# Minibinder design review: complement C1q tumor necrosis factor-related protein 2

The target is complement C1q tumor necrosis factor-related protein 2 from Aspidochirotida, and the sequence used may be a single domain of it.

Target sequence: MSVMGLFGNRKVHFSVAMTGKLEGRETSQPIRFDKVFSREPEELFSVEEKSSEFVCPRPGAYYFTFSIRADQGKSASVQLVKNQTPQVMNFVDLNDNNTGVSTQTVILDLQAGDKVWLRLDGGLDYGLRSHPLSPMITFTGISL

Starting minibinder, 94 residues: MKVEEFINLIKSIGVEPPNGALFGESGSSKLFLLRKKDSPKEETLKAELREKNGKYHVILRLLENGKVIEKVEAVISKEEYEEIEKVAKDVAGF

Predicted structure:
């Protein structure tokens, strides 16, 4: 009997934020996170590693939620991506009331090594703006 | 590229199942993202539709590998606007 089966059932989570802003480019770009609210285990992630990816440690169902806010005068389309395939999209078009935080939530069945990450879609008219004292661009995941 | 040509691209795109079509809505604004089946370049059509002050704005984009390679931005008739929405929904299976 494998000892890995016993340890592979441990619950994991992360909750992170981007505190600054991200300007749209012609090419999509990953959202990188610079603040950690909580994370267990500490090595669960790619947050400090510039890719800002969750790397699934064991097979199972995982709950994800992410929040965005478009920059003033901008729109934003942010996709939650599993490996290379977009799963859900969070879209905000806010020139008339720029205060909205938009949130999307999904449960995904993952295999070990699967990567889950957020990307701002391509478009020079896109942009995100957070705040260092009240982050509005957040990404949270938890094993079920 | 003209709006009519983009509509024809939407009609002809074979969408990657099962999650090749995504839809987003923000107030009266709508965004369709249609990812082409079996596309090594990750060809994607995006249609962003915005109704504001009685005007019908669209931003239509063709992307390859996440990069915008064609963009059409226009104020169009209500009839064309509704056609784009209908065609995108039909292709996406929404």
């Amino acid at each position: 009997m494998s000892v890995m089966g016993l340890f592979g059932n441990r619950k994991v989570h992360f909750s992170v934020a981007m505190t600054g802003k991200l300007e749209g480019r012609e090419t999509s770009q990953p959202i990188r996170f610079d603040k950690v609210f909580s994370r267990e285990p500490e090595e669960l992630f790619s947050v400090e590693e510039k890719s800002s990816e969750f790397v699934c440690p064991r097979p199972g169902a995982y709950y994800f939620t992410f929040s965005i806010r478009a920059d003033q005068g901008k729109s934003a389309s942010v996709q939650l991506v599993k490996n290379q395939t977009p799963q859900v999209m969070n879209f905000v078009d806010l020139n008339d009331n720029n205060t909205g935080v938009s949130t999307q939530t999904v449960i995904l069945d993952l295999q070990a090594g699967d990567k889950v990450w957020l990307r701002l879609d391509g478009g020079l008219d896109y942009g995100l703006r957070s705040h260092p004292l009240s982050p509005m661009i957040t990404f949270t995941g938890i094993s079920l | 590229m003209k709006v009519e040509e983009f509509i024809n691209l939407i009609k002809s795109i074979g969408v990657e199942p099962p999650n090749g079509a995504l839809f987003g809505e923000s107030g009266s604004s709508k965004l369709f993202l249609l990812r082409k089946k079996d596309s090594p370049k990750e060809e994607t059509l995006k249609a962003e539709l915005r109704e504001k002050n009685g005007k019908y704005h669209v931003i239509l984009r063709l992307l390859e590998n996440g990069k915008v390679i064609e963009k059409v931005e226009a104020v169009i008739s209500k009839e064309e606007y509704e056609e784009i929405e209908k065609v995108a929904k039909d292709v996406a299976g929404f």

The site spans strands and loops of the target. The strands present a hydrophobic patch of V88, M89 and F91, while the loops supply Y126, the acidic D93, D121 and D125, and a segment from E26 to S28. All structures and binding effects here come from computation rather than measurement, so they may be mistaken. Each mutant is compared with the parent sequence, meaning the best design at that point.

## The hydrophobic patch and its rim

The first mutant combines E25K and L33H. Binder E25 only grazes target F91, while L33 rests against target M89. The pair ranks higher and is carried forward. K25 stays peripheral, but H33 keeps the M89 contact, lies against target Q79 and hydrogen bonds to target Q79 and D121. Binder R35 loses its packing with target P86. Histidine plausibly suits this boundary between nonpolar and polar surface, though its effect is not separated from that of K25.

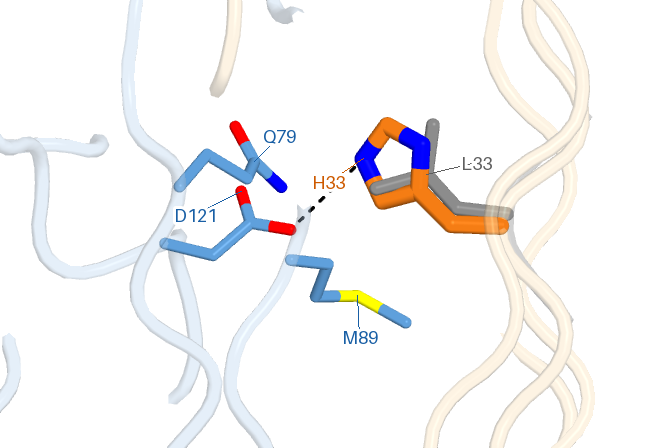
L33H is shown with target Q79, M89 and D121, the old side chain in gray, the new one in orange and target residues in blue. Only one of the repeated predictions is pictured each time, with dashes for its possible hydrogen bonds; the description keeps to bonds found in a majority of the models.

N19Q and S26K alter a binder loop residue that brushes target P86 and Q87, and a serine that sits against target F91, V92 and D93 and bonds to the D93 backbone. This mutant is a far poorer predicted binder. It cannot be placed reliably on the target, so its contacts are unknown. Lysine may be too long for the serine's niche.

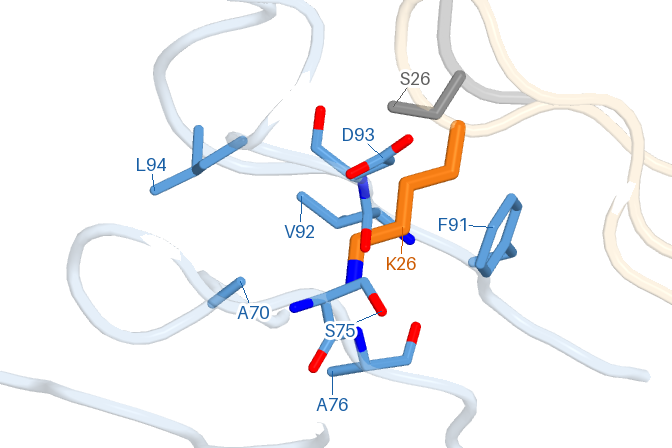
S26K is overlaid on the parent's pose, near target F91, V92 and D93.

E48Q replaces a binder glutamate that lies on target F91, close to the like charges of target D93 and D125. The substitution is expected to enhance affinity and joins the parent sequence. Q48 retains the F91 contact and hydrogen bonds to target D93 and Y126. The amide probably relieves repulsion while offering a hydrogen bond donor at the same reach.

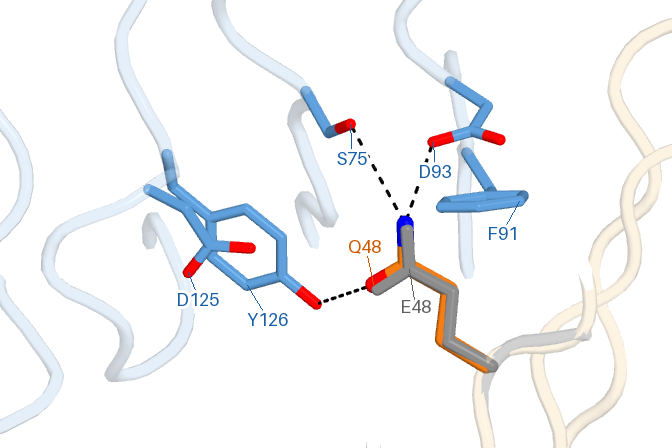
E48Q appears among target F91, D93, D125 and Y126.

## The flanking loops and the surface between them

Binder V68 pairs its backbone with that of target E26 and leans on target G122. With V68S, the design ranks lower. Serine keeps only a faint contact with E26, and binder R61 loses its hydrogen bond to target Y126. Valine favors strand geometry, so it may hold the backbone in position as well as supplying nonpolar contact.

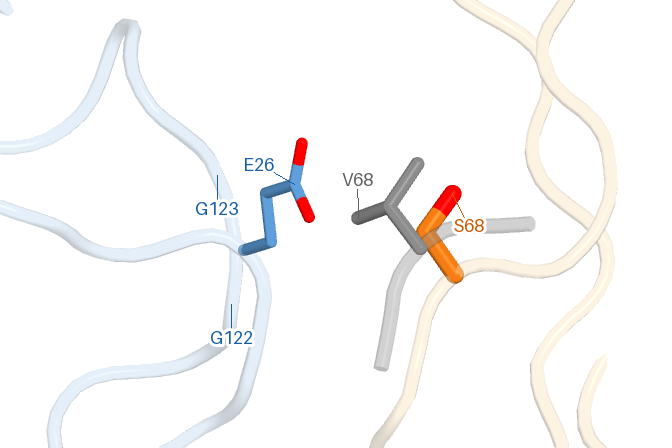
V68S is drawn with target E26, G122 and G123.

K25L and R35M swap two positive binder residues for hydrophobic ones. In the parent sequence, K25 skims target F91 and R35 skims target T85 and P86. The combination is predicted to be very damaging, and no dependable binding arrangement emerges. Such light original contacts do not explain so large an effect.

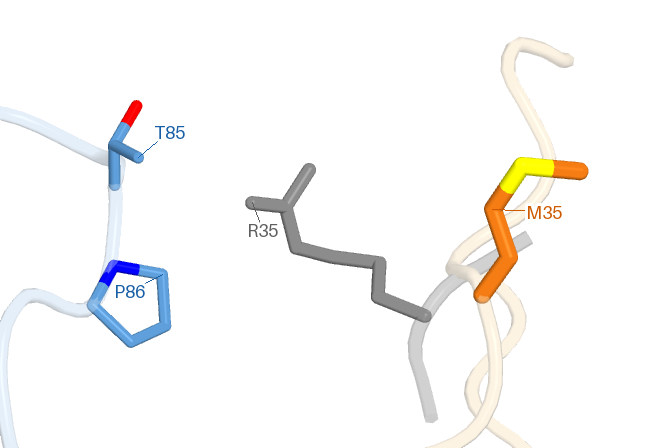
R35M is superimposed on the parent's pose beside target T85 and P86.

Q48S shortens the binder side chain that covers target F91 and bonds to target D93 and Y126. A much weaker binder is expected. S48 scarcely reaches Y126, and binder R61 loses its bond to that tyrosine. New packing of binder N19 on target Q87 and binder S29 on target F91 does not compensate. Serine is polar but apparently too short for this position.

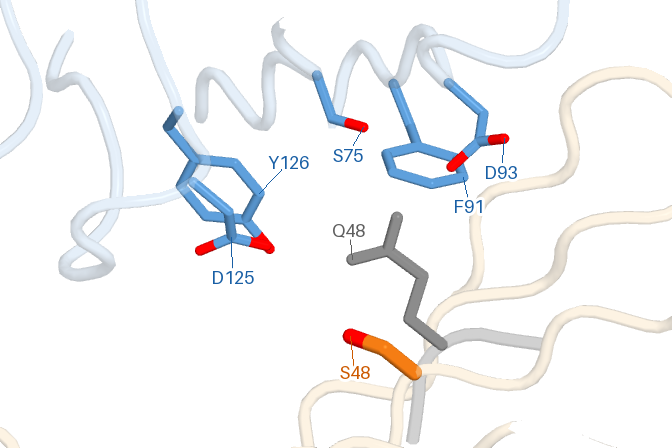
Q48S is shown with target F91, D93 and Y126.

In the next mutant, N19I accompanies K67L. Binder N19 now hydrogen bonds to target Q87, and K67 lies along target E26 and T27. The result ranks far lower. I19 meets target T85 instead, L67 keeps the lysine's neighbors, and binder Q48 loses its bond to target Y126. Both the lost hydrogen bonds and the removal of positive charge near E26 could contribute.

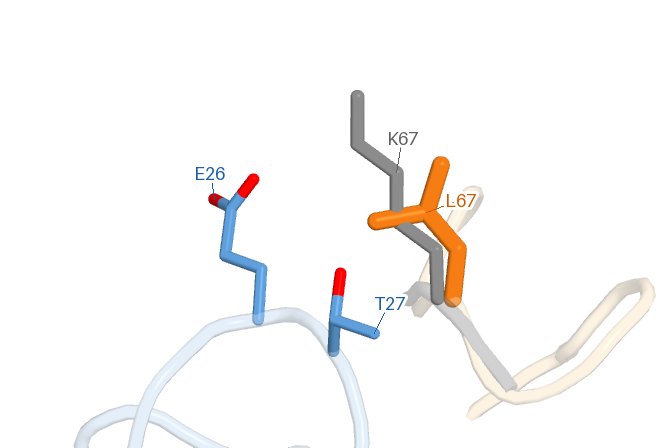
K67L sits beside target E26 and T27.

## Around target Q79 and M89

L22R and R35K change a binder leucine nestled against target Q79, V88 and M89, and an arginine in light contact with target T85 and P86. Together they are expected to reduce affinity sharply. R22 keeps the leucine's partners, adds P86 and hydrogen bonds to Q79, while K35 makes no lasting contact. Binder H33 loses its hold on Q79, and binder N19 its bond to target Q87. Arginine may displace H33 from Q79 while bringing a charge onto nonpolar surface.

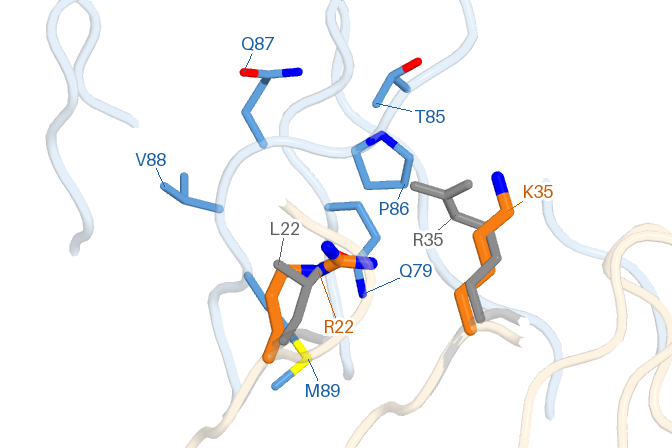
L22R and R35K are drawn with target Q79 and T85 through M89.

G24F is paired with K67I. Binder G24 lies just within reach of target M89 and F91, and K67 rests on target E26 and T27. This is a much poorer predicted binder, with no trustworthy model of the complex. A phenyl ring may not fit where glycine sits, although the loss of K67 could also be responsible.

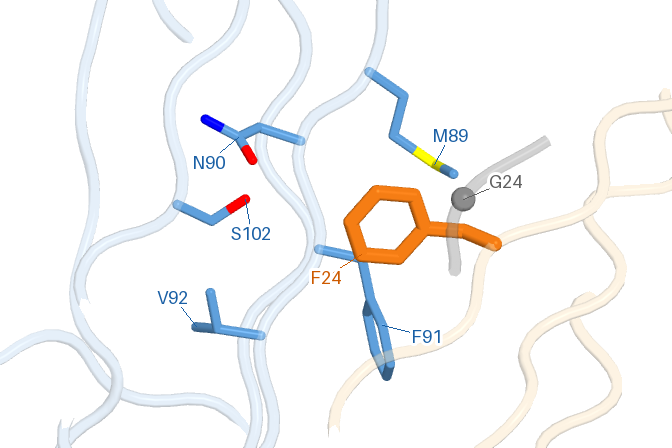
G24F appears near target M89, N90, F91 and V92.

G24T puts a smaller side chain at that same lightly contacting glycine, alongside K46Q. Binder K46 lies against target D121 and Y126, forms a salt bridge with D121, and hydrogen bonds to Y126 and the target G122 backbone. The mutant ranks far below the parent sequence. T24 contacts target M89 and F91, Q46 bonds to D121 and Y126, and binder R61 settles against Y126. However, the salt bridge is gone, binder H33 leaves target Q79, and binder Q48 loses its Y126 bond. Added bulk at position 24 may shift its neighbors, but neither substitution is tested alone.

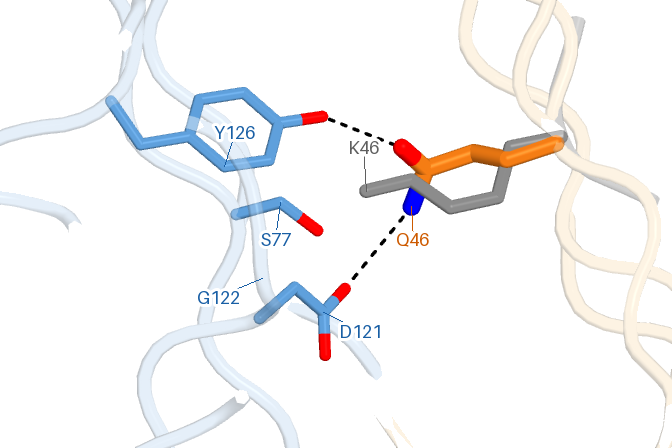
K46Q is shown with target D121, G122 and Y126.

## Target F91 and the acidic loops

K25E restores the starting glutamate at a binder position that grazes target F91. It comes with R61I, which replaces an arginine that forms a salt bridge with target D125 and a hydrogen bond with target Y126. Predicted affinity falls steeply. E25 remains marginal, I61 has no consistent target contact, and binder Q48 loses its Y126 bond, though binder S29 gains contact with F91. Losing the salt bridge while making the binder more negative probably suits this acidic site poorly.

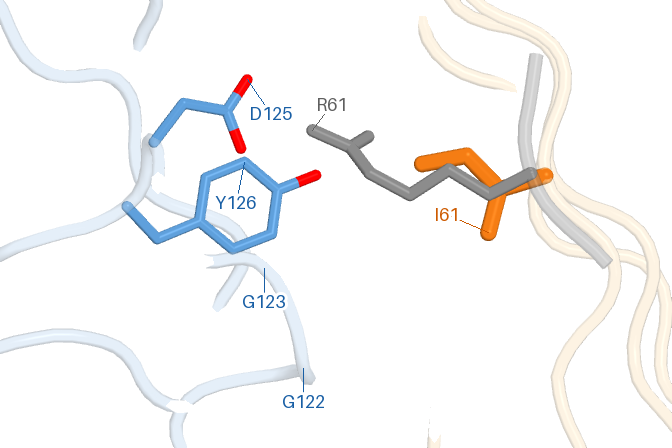
R61I is drawn near target D125 and Y126.

Q48M puts a nonpolar side chain of similar length in place of the binder glutamine that engages target F91, D93 and Y126. It is expected to give a weaker binder. M48 still covers F91 but makes neither hydrogen bond, and binder H33 loses its packing with target Q79. The penalty is smaller than for serine, suggesting that the F91 contact has value of its own.

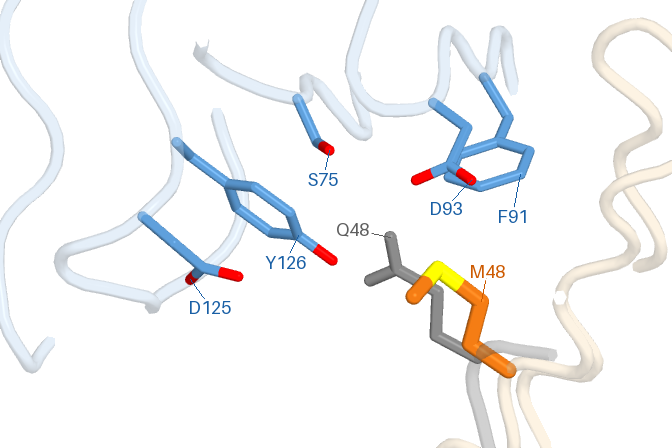
Q48M appears with target F91, D93 and Y126.

K30Q and L31A affect adjacent binder residues: K30 hardly meets target F91, whereas L31 sits on both target M89 and F91. The pair is predicted to be strongly damaging. Q30 remains peripheral and A31 reaches only F91. Binder H33 trades packing with target Q79 for a bond to target S77, and binder K46 loses its bonds to target G122 and Y126. A gap left over the hydrophobic patch is the likeliest cause, though K30Q may contribute.

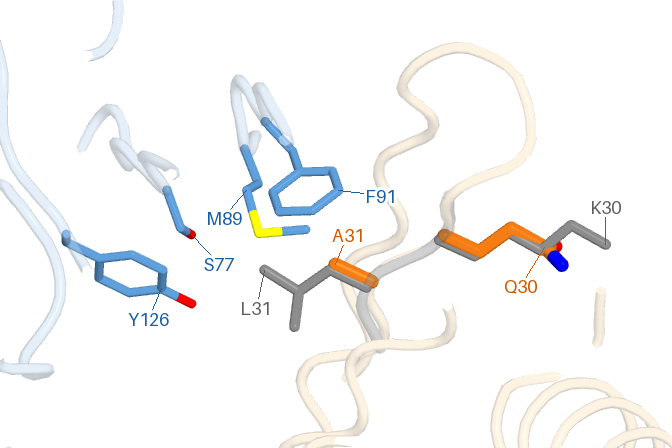
L31A and K30Q are shown with target S77, M89, F91 and Y126.

Q48L brings a branched hydrocarbon to the binder position that touches target F91 and bonds to target D93 and Y126. The mutant ranks lower. Leucine keeps only the F91 contact. Binder H33 also loses packing with target Q79, binder K46 its bond to Y126, and binder K67 its contact with target T27. As with methionine, nonpolar bulk seems to do only part of glutamine's job.

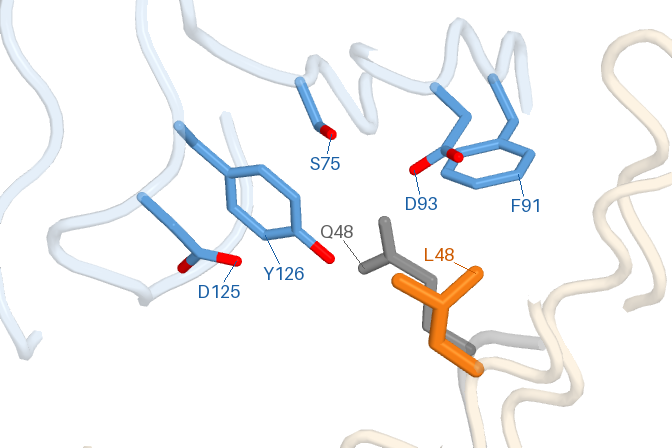
Q48L is drawn among target F91, D93 and Y126.

G14P and K46L change a binder loop glycine with no regular target contact and the lysine that engages target D121, G122 and Y126. The combination is predicted to be advantageous, and both substitutions enter the parent sequence. P14 stays off the target. L46 simply rests against D121, without the lysine's salt bridge or hydrogen bonds, and binder H33 loses its bond to target Q79. The contacts do not explain the gain. Proline might stiffen the loop or leucine might stabilize its strand, but their effects cannot be separated.

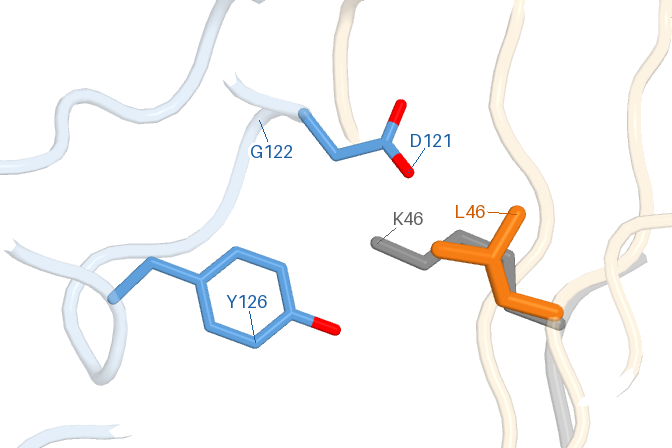
K46L sits near target D121, G122 and Y126.

## The edges of the site

F23K and R35S replace a binder phenylalanine that brushes target M89 and an arginine that, in the current parent sequence, again lies against target P86. The mutant is a poorer predicted binder. K23 still only brushes M89, S35 makes no stable contact, and binder H33 loses its bond to target D121. Salt bridges appear from binder K52 to target D96 and binder K71 to target D125, as does a bond from the binder G66 backbone to target S28. These gains apparently fail to offset the losses, which may include support that F23 gives the binder's fold.

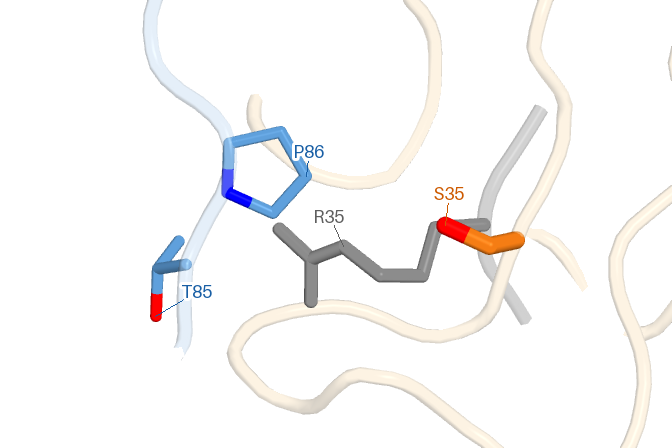
R35S is shown beside target T85 and P86.

S26Y comes with V68H. Binder S26 fits against target F91 through D93 and bonds to the D93 backbone, while V68 pairs with the target E26 backbone and touches target G122. This mutant ranks much lower. Y26 lies along target M89, N90 and F91, bonding to the M89 backbone and target Q104. H68 keeps the backbone pairing but loses G122. Binder S28 and K52 gain polar contacts with target D96, but binder S29 loses packing with D93, and binder H33 with target Q79 and M89. The larger side chains probably force a less favorable arrangement.

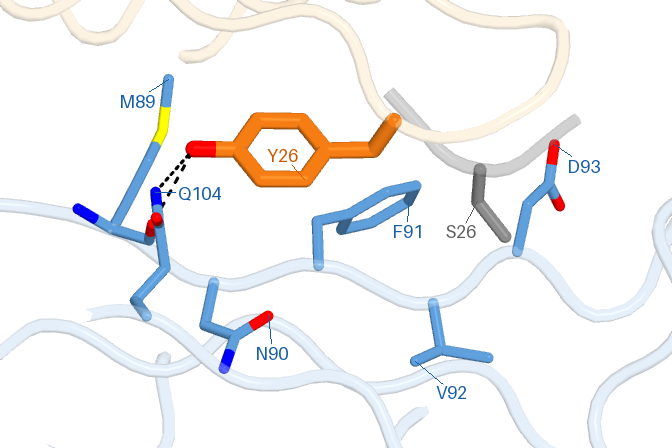
S26Y is drawn with target M89 through D93 and Q104.

## The interface as a whole

The best design carries G14P, E25K, L33H, K46L and E48Q, and ranks far higher than the starting minibinder. Its interface is modelled with confidence.

Final sequence: MKVEEFINLIKSIPVEPPNGALFGKSGSSKLFHLRKKDSPKEETLLAQLREKNGKYHVILRLLENGKVIEKVEAVISKEEYEEIEKVAKDVAGF

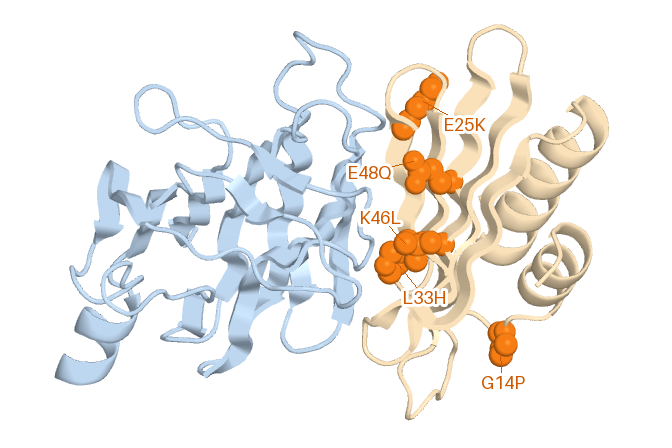
The final complex shows the target in pale blue and the binder in pale orange, with side chains that differ from the start as orange spheres.

The predictions favor a hydrophobic center with a precisely fitted polar rim. Binder L22 and L31 cover the target's V88, M89 and F91 patch, and binder H33 links M89 to target Q79 and D121. The clearest preference is at binder position 48, where single substitutions favor a neutral amide long enough to lie on F91 and bond to target D93 and Y126. Acidic, short and purely nonpolar side chains all rank lower there.

Around this center, the favored design sets binder R50 against target D93 and binder R61 against target D125 and Y126, although R50 is never varied. Binder N19 bonds to target Q87, and the backbones of binder G66 and V68 pair with target S28 and E26, with valine preferred to serine at position 68. Not every target acid needs a salt bridge, since leucine is accepted at binder position 46 beside D121, at least together with P14.

The predictions argue against enlarging binder G24 or S26, putting a charge at L22, shrinking L31, or replacing R35, R61 or K67 with hydrophobic residues. These cautions are less certain because they come from paired substitutions. Several mutants gain contacts yet rank lower, so any new contact should be weighed against what it disturbs, especially around binder H33 and Q48.